Substitutions in an antibody Fv directed at a bacterial response regulator

The binder covers a largely helical surface of a two-component system response regulator from an Acidobacteriota bacterium, where exposed hydrophobic side chains lie among charged ones. All structures and effects described here come from a structure prediction model and may not reflect real binding.

Target: MALMPGKAKILVIDDDDKALGIARRQLEAAGYDVITSESALKLPVIVQREKPDLVLLDVEMPALRGEHVLELSKMFDFLRNIPIVLHSAKSDEELQALVAKSSARGYIRKTANHLAFIQQIEKYVLDSTQGGA

Starting Fv: VH: EVQLQESGPSLVKPSQTLSLTCSVTGDSVSSDDWSWIRKFPGNKLEYMGYIFDSGSIDYHPSLKSRISITRDTSKNQYYLQLNSVTTEDTATYYCASETDLVWGAGTTVTVSS VL: DIVLTQSPATLSVTPGDSVSLSCRASQSIIFFLHWYQQKSHESPRLLIKYASTLASGIPSRFSGSGSGTDFTLSINSVETEDFGMYFCQQTISFPLTFGGGTKLEIK

This is the structural model for those sequences.
Amino acid sequence: MALMPGKAKILVIDDDDKALGIARRQLEAAGYDVITSESALKLPVIVQREKPDLVLLDVEMPALRGEHVLELSKMFDFLRNIPIVLHSAKSDEELQALVAKSSARGYIRKTANHLAFIQQIEKYVLDSTQGGA
Amino acid sequence: EVQLQESGPSLVKPSQTLSLTCSVTGDSVSSDDWSWIRKFPGNKLEYMGYIFDSGSIDYHPSLKSRISITRDTSKNQYYLQLNSVTTEDTATYYCASETDLVWGAGTTVTVSS
Amino acid sequence: DIVLTQSPATLSVTPGDSVSLSCRASQSIIFFLHWYQQKSHESPRLLIKYASTLASGIPSRFSGSGSGTDFTLSINSVETEDFGMYFCQQTISFPLTFGGGTKLEIK
């Protein structure tokens, strides 16, 4: 039975509401349920209430540092094994270093075109919902 | 930049319903998370309720039976209703943006016969 | 419910003194602890978010530290505009809760 991406719920965190709007439109067109927030302040309560399958987190938000992302990754792994995927205009080298430091599941560059963006989201969602490691 | 302003009565009689309006400018009421918070005499702050951009709401458990938070996108406002008030509900009431953590100026409500 | 206990309740100081305000959580809140200042006749103003990140427009004499259950707001060389109430808030779980406050007053 093929996985139906329209049942997966994605939480997008970015302090740029234009970026949130773009990501929401792309993901909803691909059939995902989408929750957006301009702030990471409420991440724990949003995750506990909405139970997303993936968190797409902008790392260009100046209030969050790598140690914060690490602690969030540990908490979400404990609660429901919810992956954090970083979303950024930073270089691949910078993001690979941040993923290694933060234990995020991976990253998607904001320079990805619409098709590449959705394909990468599908990969991460499939990994999380099928018990990927 | 987001700005919030509370409005409503300054005096309410016991057993009546307290109704407050938060008027929002600089942001859409449907694109952010919003809250109502009150400050009692003696400087104790109490979080009353939280409305998500999705429309989901979390109420403080002690208020859950008598509180309602709603919003009106066309007026860019959100509302607090607190039923069956007592003198213990005398407080300054604030609305707040949860994204920017910006508070309104506050409105003082006295519950007295 | 997560209880935040602030101490001291009142702190009397002379401008130029350096001070520390304590907030203790009843269970771990990791770094989801935020500090607000409220001066007389004003609404609360965010000072510190995520335990240690200075909010926009806040003077560098303010700093925050701690994680888990023990948190500190520090003011290096208190200025006359710093007198007022200080509150901590947790955002890790509903209901969101505040500490009882610390009043910073002139000696």
């Amino acid at each position: 039975m093929a996985l139906m991406p329209g049942k997966a719920k994605i939480l997008v965190i970015d302090d740029d509401d234009k970026a949130l709007g773009i990501a929401r439109r792309q993901l909803e067109a691909a059939g995902y349920d989408v929750i957006t927030s301009e702030s990471a302040l409420k991440l724990p309560v949003i995750v506990q209430r909405e139970k997303p399958d993936l968190v797409l987190l902008d790392v260009e938000m100046p209030a969050l540092r790598g140690e914060h992302v690490l602690e969030l990754s540990k908490m979400f792994d404990f609660l429901r094994n919810i992956p954090i995927v970083l979303h950024s205009a930073k270089s691949d080298e910078e993001l690979q270093a941040l993923v290694a430091k933060s234990s995020a599941r991976g990253y998607i560059r904001k320079t990805a075109n619409h098709l590449a963006f959705i394909q990468q989201i599908e990969k991460y969602v499939l990994d999380s919902t099928q018990g990927g490691a | 930049e987001v700005q919030l302003q509370e409005s409503g009565p300054s005096l309410v009689k016991p057993s009546q319903t307290l109704s407050l309006t938060c008027s929002v400018t600089g942001d859409s009421v449907s694109s952010d998370d919003w809250s109502w918070i009150r400050k009692f005499p003696g400087n104790k702050l109490e979080y009353m309720g939280y409305i998500f951009d999705s429309g989901s709401i979390d109420y403080h458990p002690s208020l859950k039976s008598r509180i309602s938070i709603t919003r009106d996108t066309s007026k860019n406002q959100y509302y607090l209703q607190l039923n069956s008030v007592t003198t213990e509900d005398t407080a300054t009431y604030y609305c707040a943006s949860e994204t920017d953590l910006v508070w309104g100026a506050g409105t003082t409500v006295t519950v007295s016969s | 419910d997560i209880v935040l206990t602030q101490s001291p309740a009142t702190l009397s100081v002379t401008p130029g003194d350096s001070v520390s305000l304590s907030c203790r959580a009843s269970q771990s809140i990791i770094f989801f602890l935020h500090w607000y200042q409220q001066k007389s006749h004003e609404s609360p103003r965010l000072l510190i978010k995520y335990a240690s990140t200075l909010a926009s427009g806040i003077p560098s004499r303010f700093s925050g530290s701690g994680s888990g259950t023990d948190f500190t707001l520090s003011i290096n060389s208190v200025e006359t505009e710093d007198f007022g109430m200080y509150f901590c808030q947790q955002t890790i779980s509903f209901p969101l809760t505040f500490g009882g406050g610390t009043k910073l007053e002139i000696k």

Numbering is sequential along each chain, and binder residues carry the prefix VH or VL. Initially, VL covers target L41, P44, A63, L72 and M75, while VH meets K42 and R49. Each step is compared with the parent, the best design up to that point.

In step 1, if VH S31->N and VL F31->D are introduced in the first CDR of each chain, binding is predicted to weaken greatly. VH S31 has no steady contact in the parent, whereas VL F31 rests against target H68. Replacing that ring with a charge may be costly, but the variant cannot be placed reliably on the target, so the cause is uncertain.

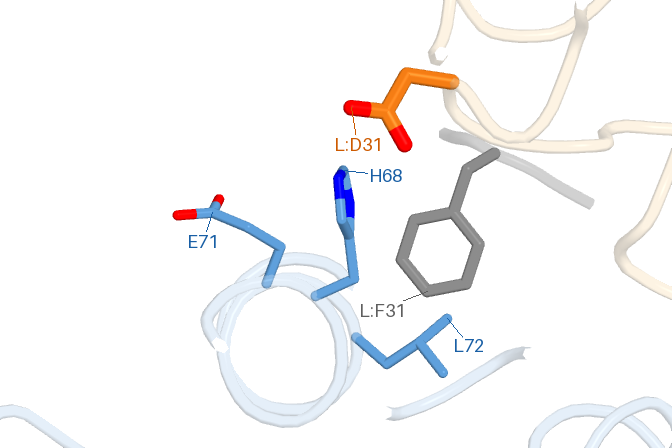
VL F31->D near target H68, E71 and L72, with the old side chain gray, the new one orange and target residues blue. The close-ups each come from a single predicted structure, whose polar contacts are dashed; the text goes by what most predictions agree on, which may be fewer bonds.

Step 2 combines VL F31->G with VL I92->V in CDR-L3. By the model's reckoning, this variant binds about as well as the parent, which is retained. Glycine only grazes target H68, and valine trades P44 and M75 for F76 while keeping the backbone hydrogen bond to Q48. New contacts, including VL I30 with target L72, may compensate, and the ring at VL 31 appears dispensable here.

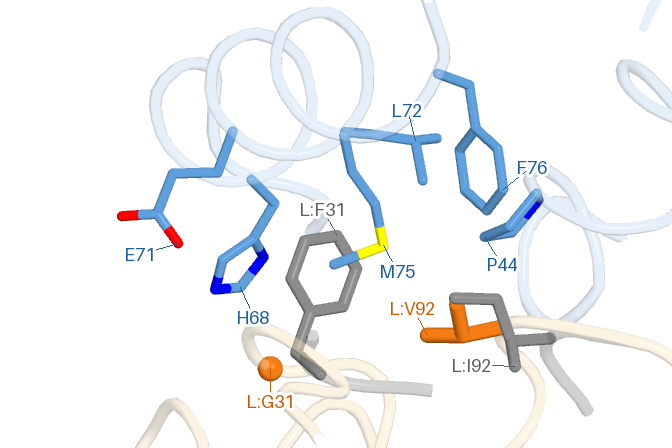
VL I92->V and F31->G with target P44, H68, M75 and F76.

With VH E98->Y and T99->H in CDR-H3 and VL Y50->M in CDR-L2, in step 3, the predicted hold on the target is essentially unchanged. The new tyrosine lies against target L41 and K42, and the histidine against E38. Methionine still covers A40 and L41 but cannot make the former hydroxyl's hydrogen bonds to their backbone. Gains and losses may cancel, and the parent stays.

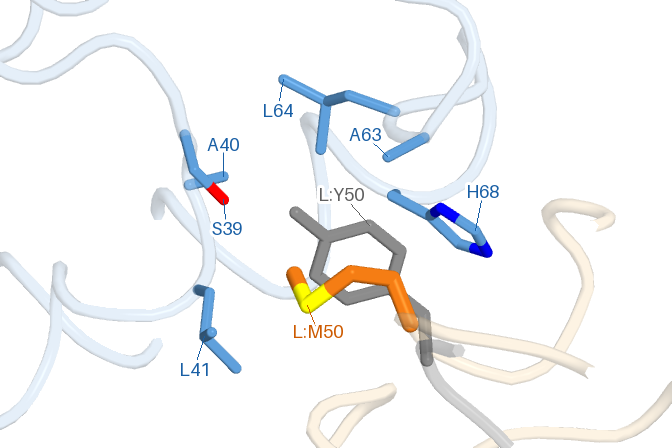
VL Y50->M beside target A40, L41 and A63.

If VH D53->K and S54->R are introduced in CDR-H2, as in step 4, binding is expected to improve. The original residues scarcely reach the target. Lysine now hydrogen bonds to the backbone of target T36, while arginine forms salt bridges with D33 and E50, bonds to the V34 backbone and lies along I35. These long, basic side chains extend the interface onto a target strand, apparently outweighing the nearby positive charge of K9. This variant becomes the parent.

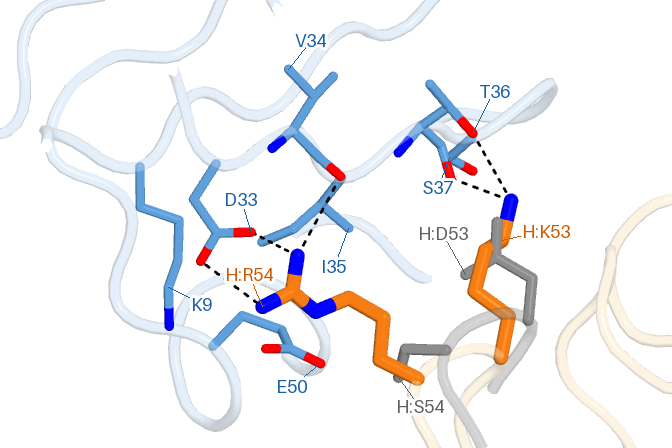
VH S54->R and D53->K with target K9, D33, V34, I35, T36 and E50.

Step 5 pairs VH S56->D in CDR-H2 with VL F31->I. The model rates this variant a stronger binder than the parent, and both substitutions are kept. Aspartate, like serine, sits against target R49, whose charge it complements, although E50 is also close. Isoleucine retains H68 and exchanges E71 and L72 for L64. VH D32 and D33 also gain salt bridges to target K42 as VH E98 loses its own, so the benefit cannot be assigned to one site.

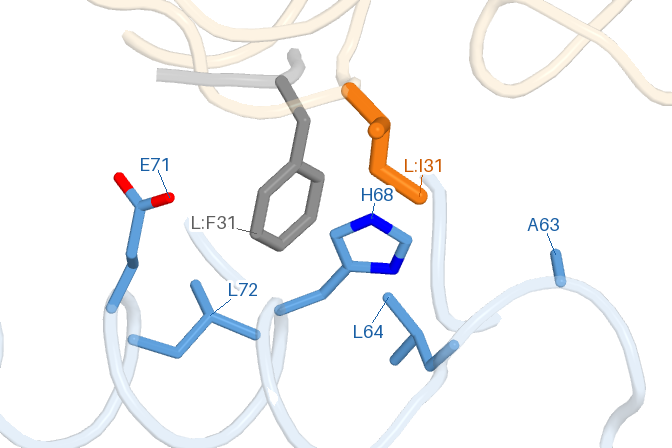
VL F31->I among target L64, H68, E71 and L72.

With VH R54->K and VL Y50->E in step 6, the modelled hold loosens, and the parent stands. Lysine keeps the salt bridge to target D33 but loses E50, V34 and I35, suggesting that charge alone does not replace arginine's broad hydrogen-bonding group. Glutamate preserves the tyrosine's contacts here, though a charge beside target A40 and L41 may be unfavorable.

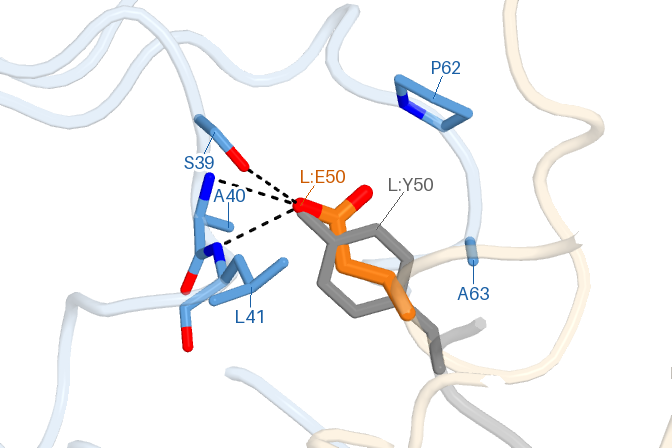
VL Y50->E beside target S39, A40, L41 and A63.

In step 7, if VL I31->W accompanies VL Y50->E, binding is predicted to weaken. Tryptophan keeps target L64 and H68 and adds hydrogen bonds to H68 and the A63 backbone. Glutamate, however, loses the tyrosine's hydrogen bonds and touches only L41. Its presence in this step and the previous one makes it a plausible liability, though it is not tested alone. Neither substitution is kept.

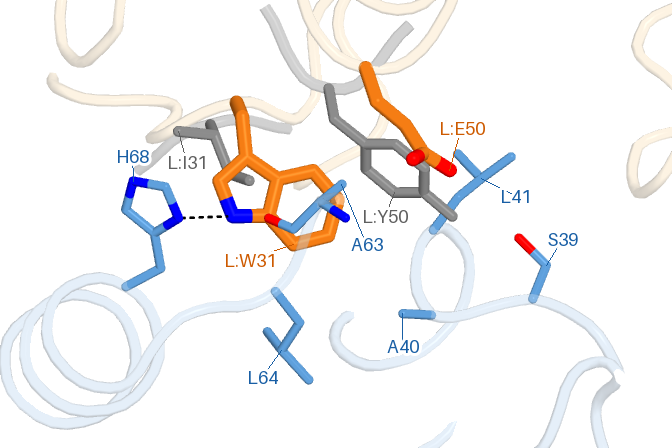
VL I31->W and Y50->E with target S39, L41, A63, L64 and H68.

Step 8 introduces VH E98->Q, VL S52->T in CDR-L2 and VL F94->L in CDR-L3. By the model's estimate, the variant binds more strongly and becomes the parent. Glutamine settles against target K42, which the glutamate by now only brushes. Leucine covers V45 as phenylalanine did, and VL 52 stays clear of the target. VH I57 also regains a backbone hydrogen bond to target R49. Removing an acid near VH D32 and D33 may ease charge crowding, but no substitution is isolated.

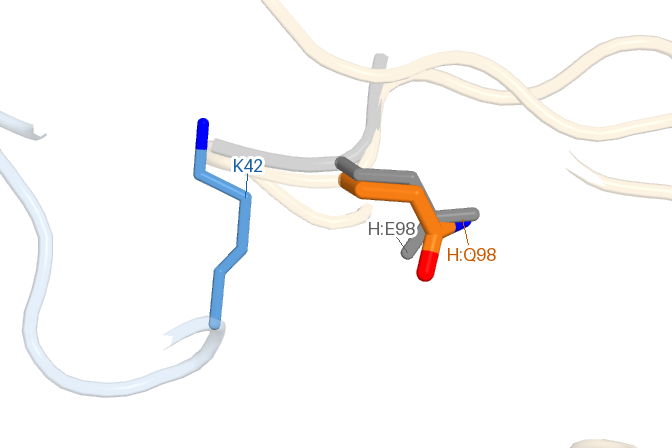
VH E98->Q next to target K42.

With VH Y50->L in CDR-H2 and VL T91->W and I92->F in CDR-L3, in step 9, the predicted hold slackens, so the parent remains. Leucine loses the tyrosine's marginal contact, and phenylalanine reproduces the isoleucine's interactions. Tryptophan spreads from target L41 onto K42 and V45, while VH Q98 leaves K42 and VH F52 leaves I46. The added bulk may displace useful neighbors.

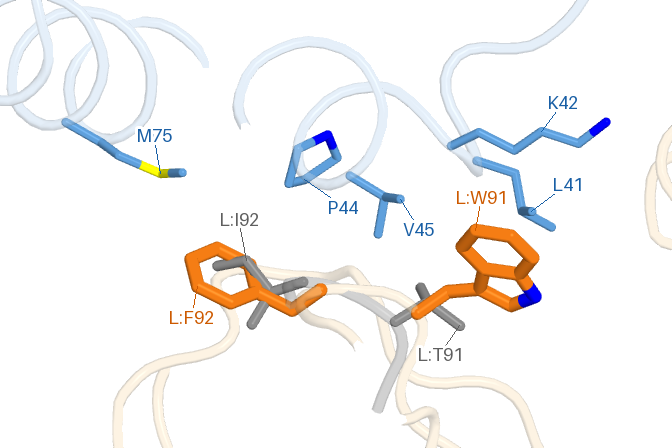
VL I92->F and T91->W against target L41, K42, P44, V45 and M75.

If VH D56->R is introduced with VH Q98->I and L101->P in CDR-H3, as in step 10, binding is expected to weaken sharply. The parent's aspartate now has a salt bridge to target R49; arginine forfeits it and approaches the like-charged K51, despite bonding to the Q48 and R49 backbone. Isoleucine moves from K42 to V45, proline abandons leucine's contact with L41, and the whole binder shifts. The variant is discarded.

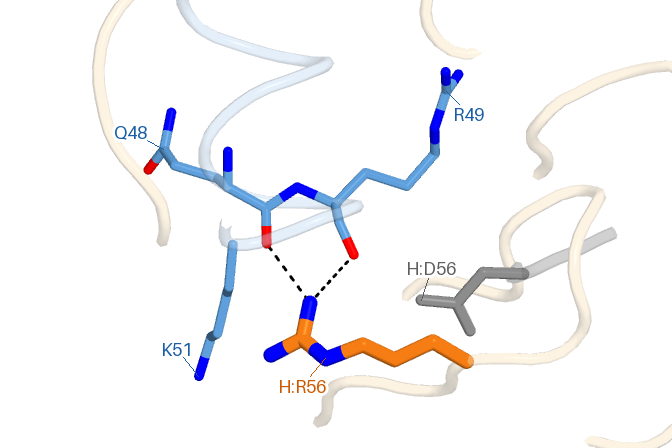
VH D56->R near target Q48, R49 and K51.

Step 11 combines VH K53->H, T99->Y and L101->Y. The model judges this variant a far weaker binder than the parent, which is retained. In the parent, lysine bonds to target T36, threonine touches E38 and S39 and bonds to K42, and leucine covers L41. The rings may fit these sites poorly, but no dependable arrangement of the complex emerges to show how.

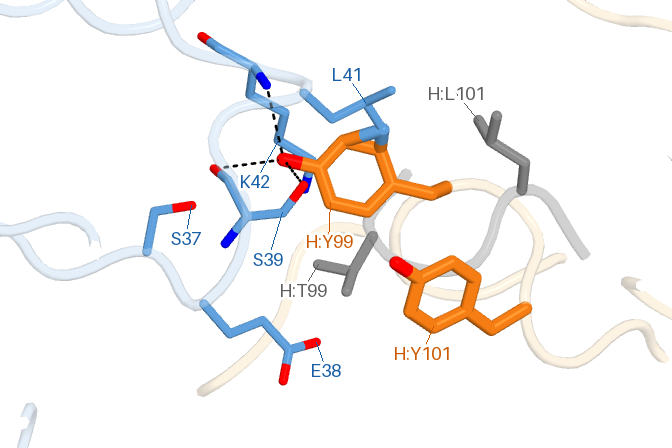
VH T99->Y and L101->Y near target E38, S39, L41 and K42.

With VH D56->R and VL F32->Y in CDR-L1, in step 12, the computed hold loosens greatly. Tyrosine preserves packing on target L41, P44 and L72 and adds a hydrogen bond to the L41 backbone. Arginine pairs with E50 but sits near the positive K9 and R49, and both VH 56 and VH D58 lose their salt bridges to R49. Charge reversal is the likelier cause, and the parent stays.

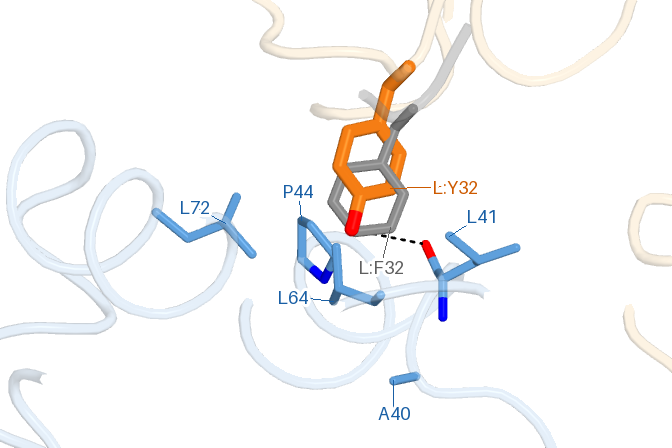
VL F32->Y against target L41, P44 and L72.

In step 13, if VH D56->Y and I57->L in CDR-H2 are joined by VL L94->M, binding is predicted to fall steeply. Tyrosine lies against target R49 and E50 without a salt bridge, and leucine loses the backbone hydrogen bond to R49. Methionine still covers V45. VH R54 also lets go of the V34 backbone, so disruption of CDR-H2 probably matters most. The variant is set aside.

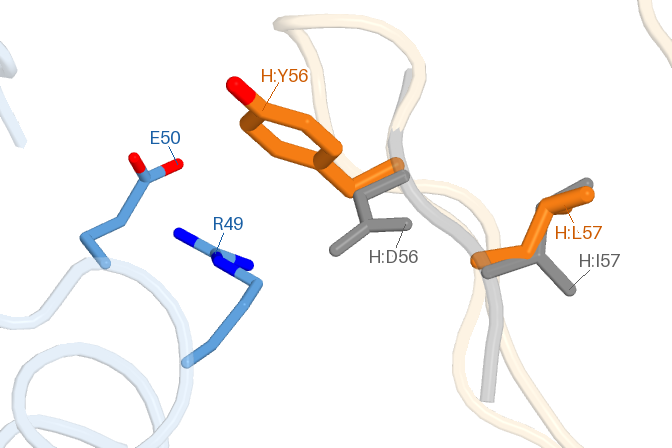
VH D56->Y and I57->L beside target R49 and E50.

Step 14 pairs VH S30->A in CDR-H1 with VH R54->S. By the model's reckoning, the variant binds more weakly, and the parent is kept. Neither residue at VH 30 contacts the target steadily. Serine at VH 54 hydrogen bonds to target E50 but gives up the salt bridges and the contacts with V34 and I35, which probably explains the decline.

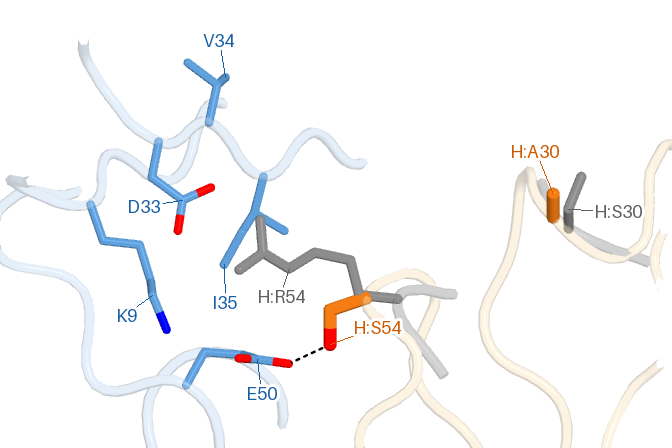
VH R54->S and S30->A, with target K9, D33, V34, I35 and E50.

The best design is that of step 8, carrying VH D53->K, S54->R, S56->D and E98->Q and VL F31->I, S52->T and F94->L. It is predicted to bind far better than the starting Fv, with a confidently modelled interface.

Final Fv: VH: EVQLQESGPSLVKPSQTLSLTCSVTGDSVSSDDWSWIRKFPGNKLEYMGYIFKRGDIDYHPSLKSRISITRDTSKNQYYLQLNSVTTEDTATYYCASQTDLVWGAGTTVTVSS VL: DIVLTQSPATLSVTPGDSVSLSCRASQSIIIFLHWYQQKSHESPRLLIKYATTLASGIPSRFSGSGSGTDFTLSINSVETEDFGMYFCQQTISLPLTFGGGTKLEIK

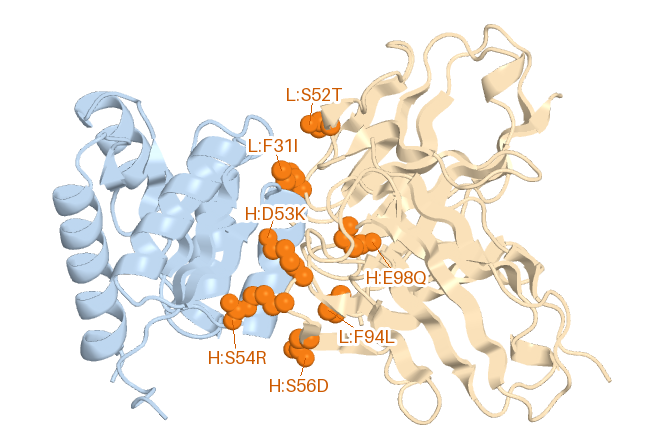
The final complex, with the target pale blue, the binder pale orange and side chains that differ from the start as orange spheres.

The predictions favor hydrophobic cover for target L41, P44, V45, L64, L72 and M75, supplied by VL I30, I31, F32, I92 and L94 and VH F52 and L101, with VL Y50 adding hydrogen bonds around L41. They favor arginine at VH 54 for target D33 and E50, lysine at VH 53 for T36, and aspartates at VH 56 and 58 for R49. Target K42 suits acidic and polar partners such as VH D32, Q98 and T99. Although each was tested only alongside other substitutions, the predictions argue against arginine or tyrosine at VH 56, shorter residues at VH 54, acids at VL 31 or 50, tryptophan at VL 91 and replacement of VH L101.